Interviewer: What chemical problem does this site pose?

Designer: The target, a DUF4376 domain-containing protein from Janthinobacterium, presents helices rich in alanine and glycine, bordered by larger hydrophobic and charged residues. Such small residues offer little to grip, so a binder must fit closely against the helices. Every structure and binding effect here is computed, not measured.

Interviewer: The target sequence is: MSGDCDRKEFLMGTIIINSDGTQTNERTGKTIPPQPSEYHEYDVAADMWIDARTLDGVKARTWDRIKAARCMAEAADFACDGVVYQADKDRIVGATQLALMAQAAGRPYSIDWTLSNNTHLTLDAAGMIAVGAALGAQVAEAFAIGLHLRQQIAAANSFEELEAIVWPARSDV

The starting minibinder, 68 residues long, is: FFFFFSSSSSSDSLELLRRILLYFFKQGGEFFAEFYLQFIAKEFKLSDDEVEEFLDYLRENADLDFDF

Folding the sequences together gives this model.
């Protein structure tokens, strides 16, 4: 039906769907370019694609993404004295507590530590306390980076600025 | 250990340290936070009085619902 395209044009408002599949803004007579992203809605009056997202909504999603990256950074393996440890907070806190108690009492301390590759090493009190300190440094750095990025998110005025806010590349382990 | 404090004003640095201590508390309780306060005190050369002020802050604010 030759008029079927015209009726679809009427149902689509002021957007004309041409026989070759392209679209035309009836008000301007100009071709409508393809949708830039799933988030864009076409504004016929302005003859432009408008990002329908809200700035606050994208800020919230950006912060969720940054929090997830912070969680990963806190949980990452970390190095102490040339040995790589899993960031097992409960295990490390517990062992560090006992090491501190032994050191305060003047008692010897020794613990056999199983690493992620099922190898073992023996830590004295000073060694275990150093591992606890290294974990704390990693957690504190991740938290501070998160605070800095949260300030950038709050200050952002565009979706492009928010998209650029990413967790920084990890320094040496 | 805490090189990320290098450019803040003293009041901004104090508030940051307080937030970090509360975050440590959330991660591993009072003992975890007090353990890491030892390292903070050494690095920033805090007096015994300053350390006690941080401990008091931690104890007074540990039950607050912070959005970290």
């Amino acid at each position: 039906m030759s008029g079927d395209c015209d009726r679809k044009e009427f149902l689509m408002g002021t957007i004309i769907i041409n026989s070759d599949g392209t679209q035309t803004n009836e008000r301007t007579g100009k071709t409508i370019p393809p949708q830039p992203s799933e988030y864009h809605e076409y504004d016929v009056a302005a003859d432009m694609w408008i990002d329908a997202r809200t700035l606050d909504g994208v800020k919230a999603r950006t912060w969720d993404r940054i929090k997830a990256a912070r969680c990963m950074a806190e949980a990452a393996d970390f190095a102490c004295d040339g040995v790589v440890y899993q960031a097992d907070k409960d295990r490390i806190v517990g062992a560090t507590q006992l090491a501190l108690m032994a050191q305060a009492a003047g008692r010897p301390y020794s613990i056999d530590w199983t690493l992620s590759n099922n190898t073992h090493l023996t830590l004295d009190a000073a060694g275990m306390i150093a591992v606890g300190a290294a974990l704390g440094a990693q957690v504190a750095e991740a938290f501070a980076i998160g605070l800095h990025l949260r300030q950038q998110i709050a200050a952002a005025n565009s979706f492009e600025e928010l998209e650029a806010i990413v967790w920084p590349a990890r320094s040496d382990v | 250990f805490f090189f990320f404090f290098s450019s803040s004003s003293s009041s901004d640095s104090l508030e940051l340290l307080r937030r970090i201590l509360l975050y440590f508390f959330k991660q591993g309780g009072e003992f975890f936070a007090e353990f890491y306060l030892q390292f903070i005190a050494k690095e920033f050369k805090l007096s015994d009085d300053e350390v006690e002020e941080f401990l008091d802050y931690l104890r007074e604010n540990a039950d607050l619902d912070f959005d970290f």

Each trial modifies the parent, the best design so far. Would you keep F1M with F2V, or drop it?

Designer: Drop it; predicted binding suffers. In the binder's opening loop, F1 rests on target G136 and A137, and F2 on A140. M1 retains only A137 and V2 has no stable contact, so lost coverage may be the cost.

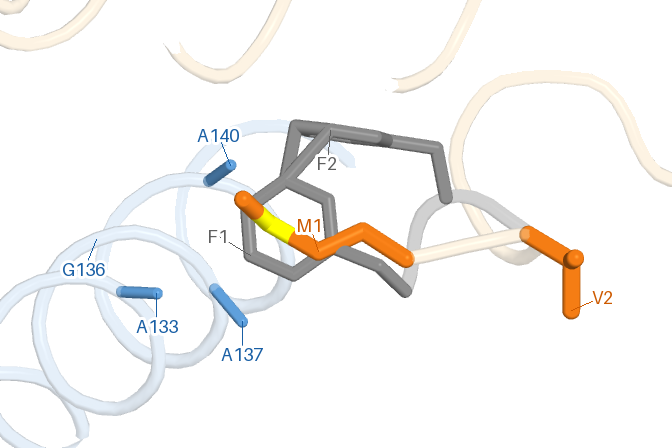
F1M and F2V near target G136, A137 and A140, with old side chains gray, new ones orange and target residues blue. These views use one predicted model apiece and draw its polar contacts as dashes; some don't hold up in repeat predictions, and the text doesn't count them.

Interviewer: Is F1M with F4Y favourable?

Designer: No, it is predicted to be unfavourable. M1 only grazes target A137, and Y4, in the same loop, gives up phenylalanine's contacts with A140, E141 and A144. Binder D67 gains a salt bridge to target K67, but binder R19 approaches the similarly charged target R150.

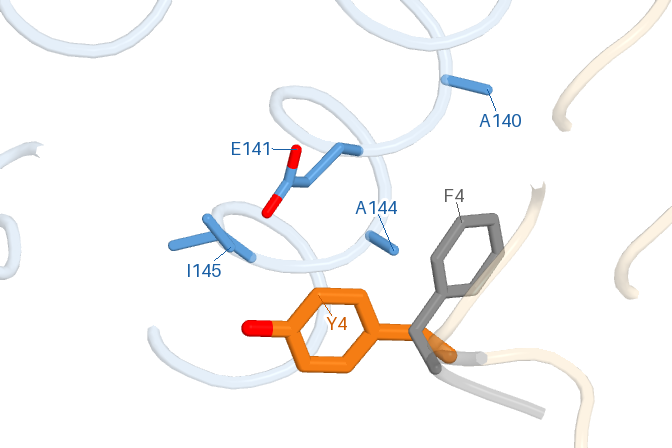
F4Y near target A140, E141, A144 and I145.

Interviewer: Label F1W with F24Y as gain, loss or neutral.

Designer: A large predicted loss. Binder F24, in helix 1, lies against target G136 and V139, and F1 also covers G136. The variant cannot be placed reliably, so crowding by the larger side chains is only a guess.

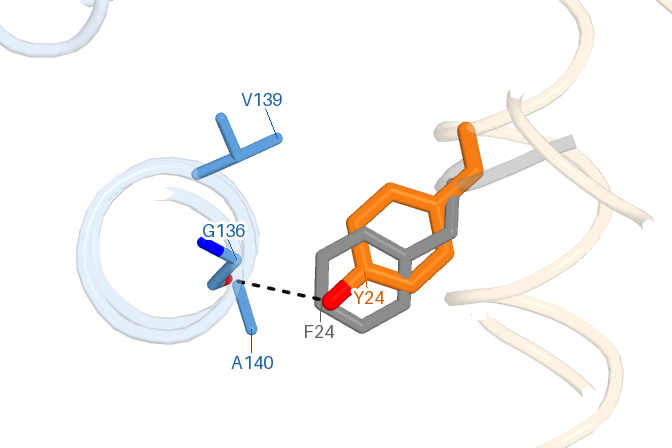
F24Y near target G136, V139 and A140.

Interviewer: Could I20Q with F31H boost affinity?

Designer: No, modelled affinity drops sharply. Binder I20, in helix 1, meets target A140 and F143, while F31, in helix 2, meets Q97. No dependable pose emerges, possibly because both replacements are more polar and costlier to bury.

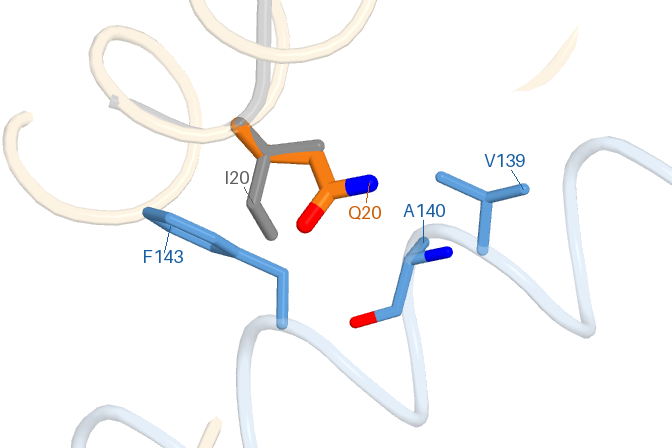
I20Q laid onto the parent's pose, near target V139, A140 and F143.

Interviewer: Would Y23F, F31Y and Y36L together mature affinity?

Designer: No, they severely erode predicted affinity. Binder Y23, in helix 1, hydrogen-bonds to target E74, and Y36, in helix 2, to the backbone of G132. Both hydroxyls disappear, which may matter, but three swaps and an uncertain pose prevent assigning blame.

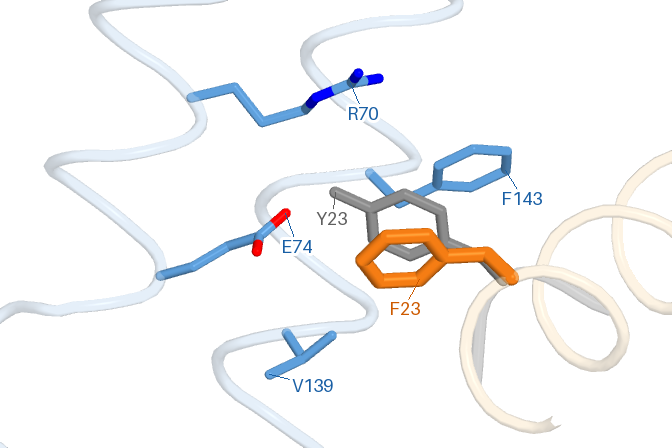
Y23F laid onto the parent's pose, near target R70, E74, V139 and F143.

Interviewer: Does binding rise after F1Y, Y36F and D67Y?

Designer: No, computed binding falls steeply, leaving no trustworthy pose. Besides altering the first ring, this removes the binder's Y36 hydroxyl and the tail charge that pairs D67 with target R150. Any of these could contribute.

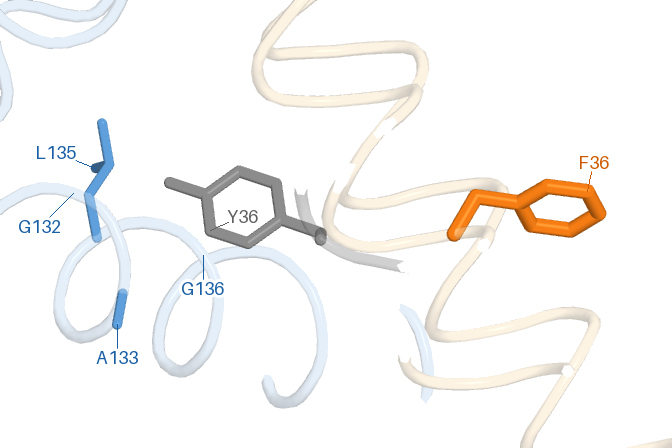
Y36F laid onto the parent's pose, near target G132, A133 and G136.

Interviewer: Keep or drop R19F with F68D?

Designer: Drop it; predicted binding suffers badly. Binder R19, in helix 1, and the terminal F68 both touch target F143, and the F68 backbone hydrogen-bonds to target R70. The new arrangement is unresolved, though aspartate seems a poor substitute against an aromatic ring.

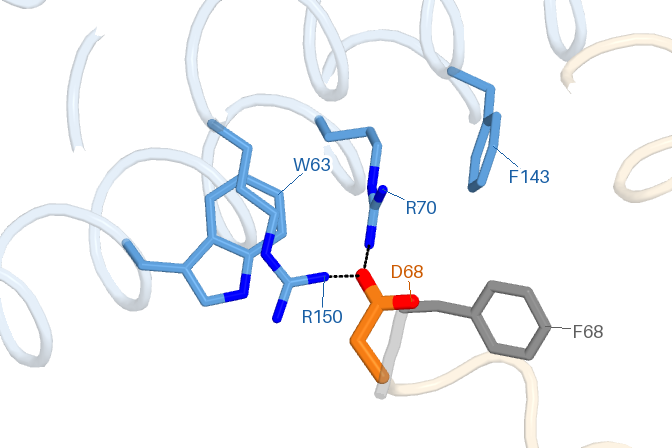
F68D near target W63, R70, F143 and R150.

Interviewer: Is the combination of R19V, F31P and F32V favourable?

Designer: No, it is predicted to be strongly unfavourable, with no reliable placement. Helix 2 loses the rings that meet target Q97 and V93, and proline may distort its backbone. The shorter V19 might also fall short of target F143.

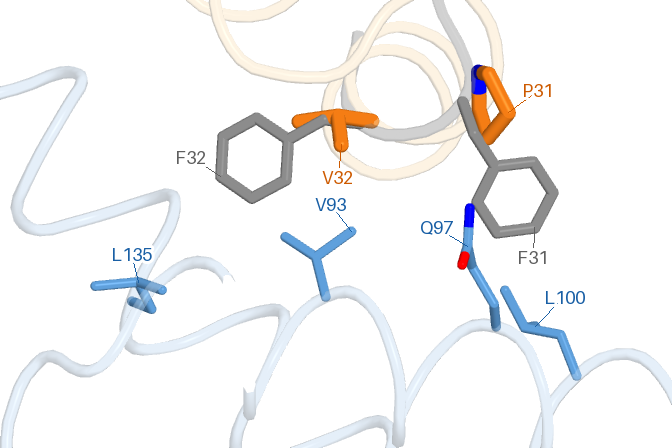
F32V and F31P laid onto the parent's pose, near target V93, Q97 and L100.

Interviewer: Gain, loss or neutral for F4T, D67E and F68M?

Designer: A large computed loss. The binder gives up rings that touch target A144 and F143, and lengthens the acid paired with R150. Preserving charge is apparently insufficient, but without a credible pose the cause stays open.

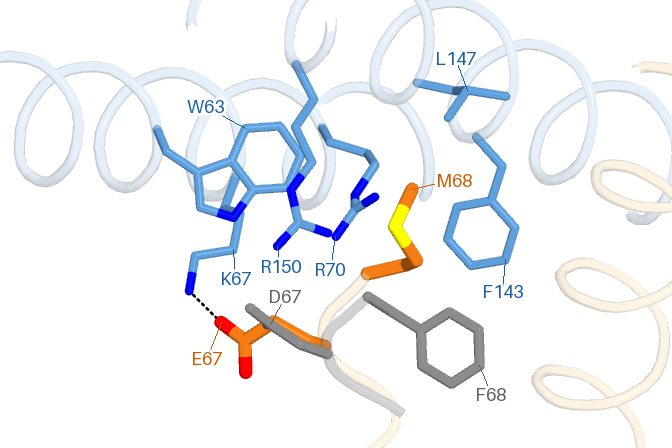
F68M and D67E near target R70, F143, L147 and R150.

Interviewer: Could R19E with G28F boost binding?

Designer: Yes, predicted binding improves, and this becomes the parent. Both sit in helix 1. E19 keeps target F143 and adds L147, while F28 reaches K89, V93 and V139, where glycine makes no lasting contact. Filling that space may help, as may removing a positive charge near target R150; neither swap is tested alone. Binder L16, F32 and F35 also gain packing, although Q27 and Y36 lose their hydrogen bonds.

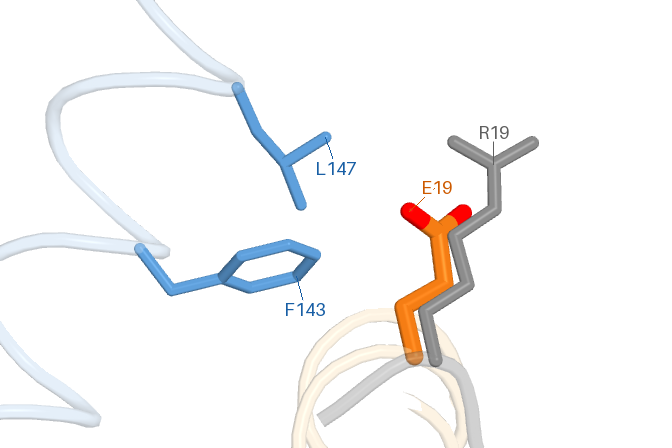
R19E near target F143 and L147.

Interviewer: Would F4H with F68E count as affinity-maturing?

Designer: No, it erodes modelled affinity. H4 loses the loop's contact with target E141. E68 abandons target F143 and shifts its backbone hydrogen bond from R70 to R150, while binder D67 loses its salt bridge. New packing by binder F5 and F32 apparently cannot compensate.

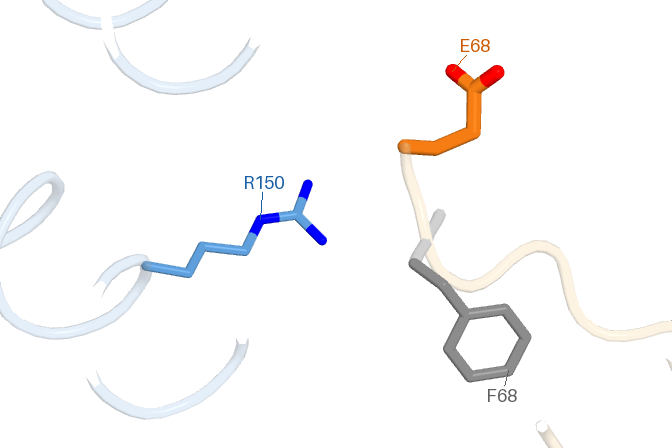
F68E near target R150, with the parent laid onto the new pose.

Interviewer: Does binding rise after L16M and F32A?

Designer: No, it is predicted to fall. In helix 1, M16 trades target A144 for L147. Binder F32 spans target V93 and G136, whereas alanine merely brushes V93. That probably leaves a gap, which a new salt bridge from binder D67 to target K67 does not offset.

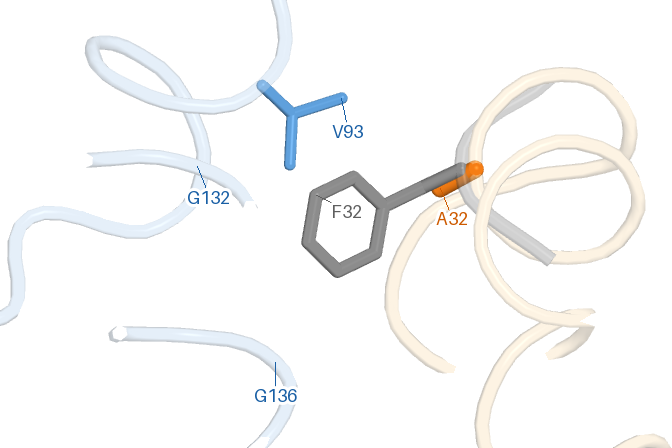
F32A near target V93, G132 and G136.

Interviewer: Would you keep F24R with F32R?

Designer: Drop it; expected binding is far weaker, and the pose is uncertain. Between them, the parent's rings cover target V93, G136, V139 and A140. Arginines would presumably bury charge against this nonpolar patch.

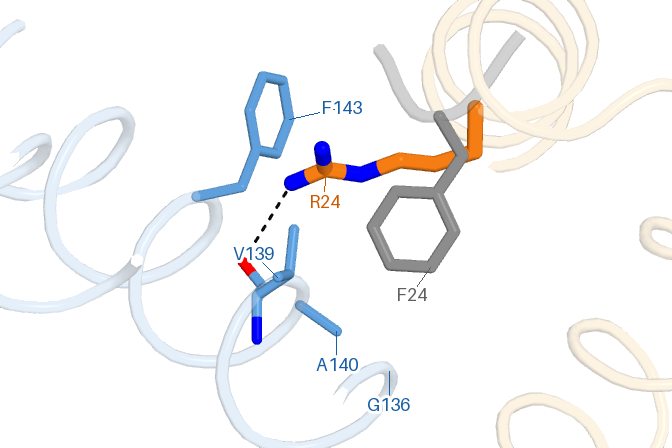
F24R near target G136, V139, A140 and F143.

Interviewer: Is F4H with F24Y a favourable change?

Designer: No, the prediction is unfavourable. Y24 adds a hydrogen bond to the backbone of target G136 but loses A140, and H4 lets go of E141. Binder L16 and F32 also lose packing. A new hydrogen bond may not repay a poorer fit.

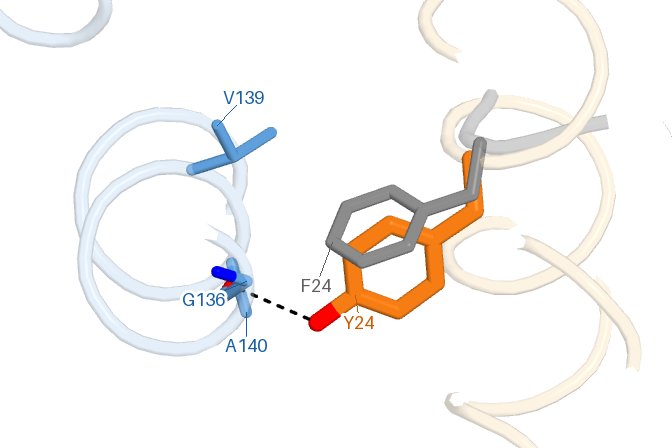
F24Y near target G136, V139 and A140.

Interviewer: How would you label F2V with F54A?

Designer: A predicted gain, and both swaps carry forward. V2 touches target E141 just as this parent's F2 does, while position 54, in helix 3, has no stable target contact either way. Binder F32 adds target G132, but the contacts do not really explain the gain. F2V loses earlier alongside F1M, so context seems to matter.

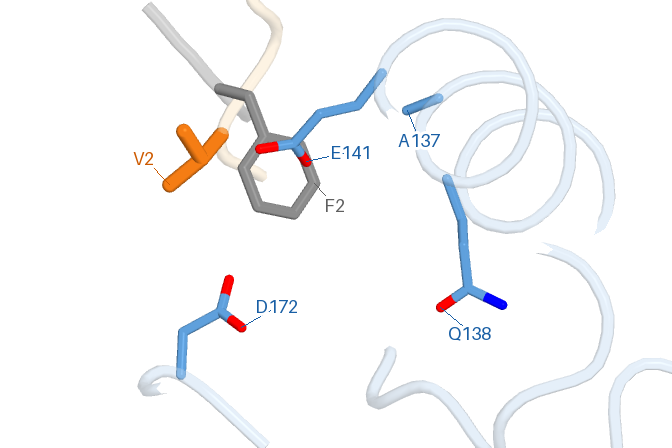
F2V near target A137, Q138, E141 and D172.

Interviewer: Could F3K with F4Y strengthen binding?

Designer: No, modelled binding stays about level, so the parent stands. Its F3 only skims target A137 and E141, and its F4 skims E141. Neither replacement holds a contact, but there is probably little to lose in this parent.

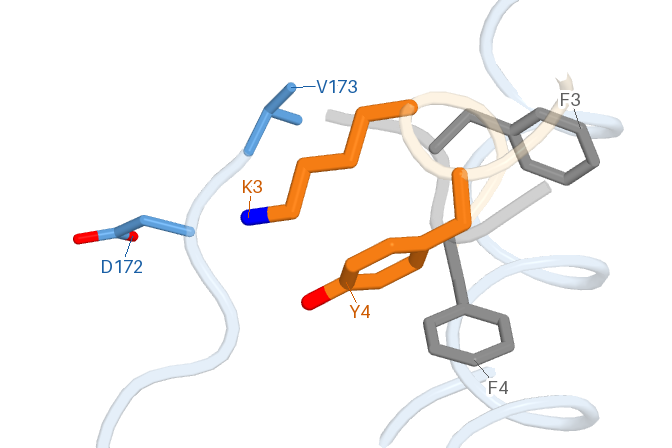
F4Y and F3K near target D172 and V173, with the parent laid onto the new pose.

Interviewer: Would F28M, F39V and L46M mature affinity?

Designer: Yes, predicted affinity improves, and all three are kept. M28 meets the same target K89, V93 and V139. V39, in helix 2, retains target A133, and loop position 46 still makes no steady contact. Binder F1 gains target A140. Flexible methionine might fit better at 28, but nothing isolates that swap.

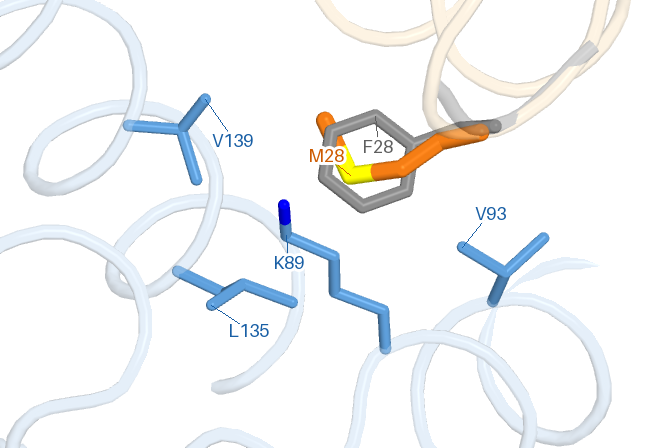
F28M near target K89, V93, L135 and V139.

Interviewer: Which design is best overall?

Designer: That last variant, predicted to bind far better than the start, carries F2V, R19E, G28M, F39V, L46M and F54A. Its sequence is: FVFFFSSSSSSDSLELLREILLYFFKQMGEFFAEFYLQVIAKEFKMSDDEVEEALDYLRENADLDFDF

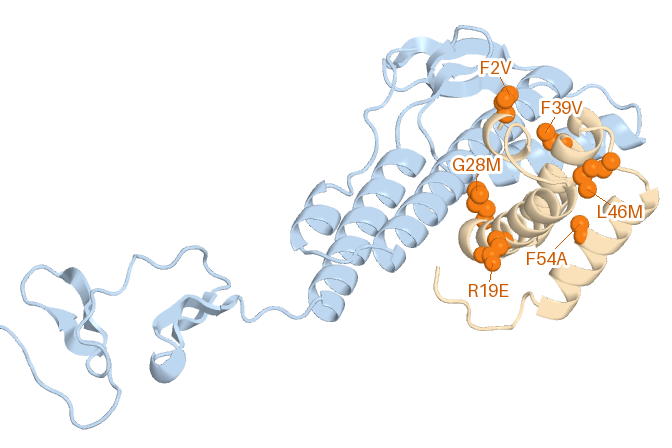
The final complex, with the target pale blue, the binder pale orange and side chains that differ from the start as orange spheres.

Interviewer: What does this target want from a binder?

Designer: The predictions favour large hydrophobic side chains over the target's small G132, A133, G136 and A140, supplied by binder I20, F24, F32, F35 and Y36. Binder F31 extends that cover to target T96, Q97 and L100. At binder position 28, methionine or phenylalanine reaches target V93 and V139, while valine suffices at binder position 39.

Around target F143, they favour binder E19, Y23 with its hydrogen bond to target E74, and a tail in which D67 pairs with target R150 and F68 supplies a ring. The binder's opening loop tolerates some change, although every variant replacing F1 fares worse.

Because the swaps come in groups, individual preferences remain inferences. Still, the predictions argue against putting charged or more polar side chains at binder positions 20, 24 and 32, shrinking F32, or giving up the ring at 68.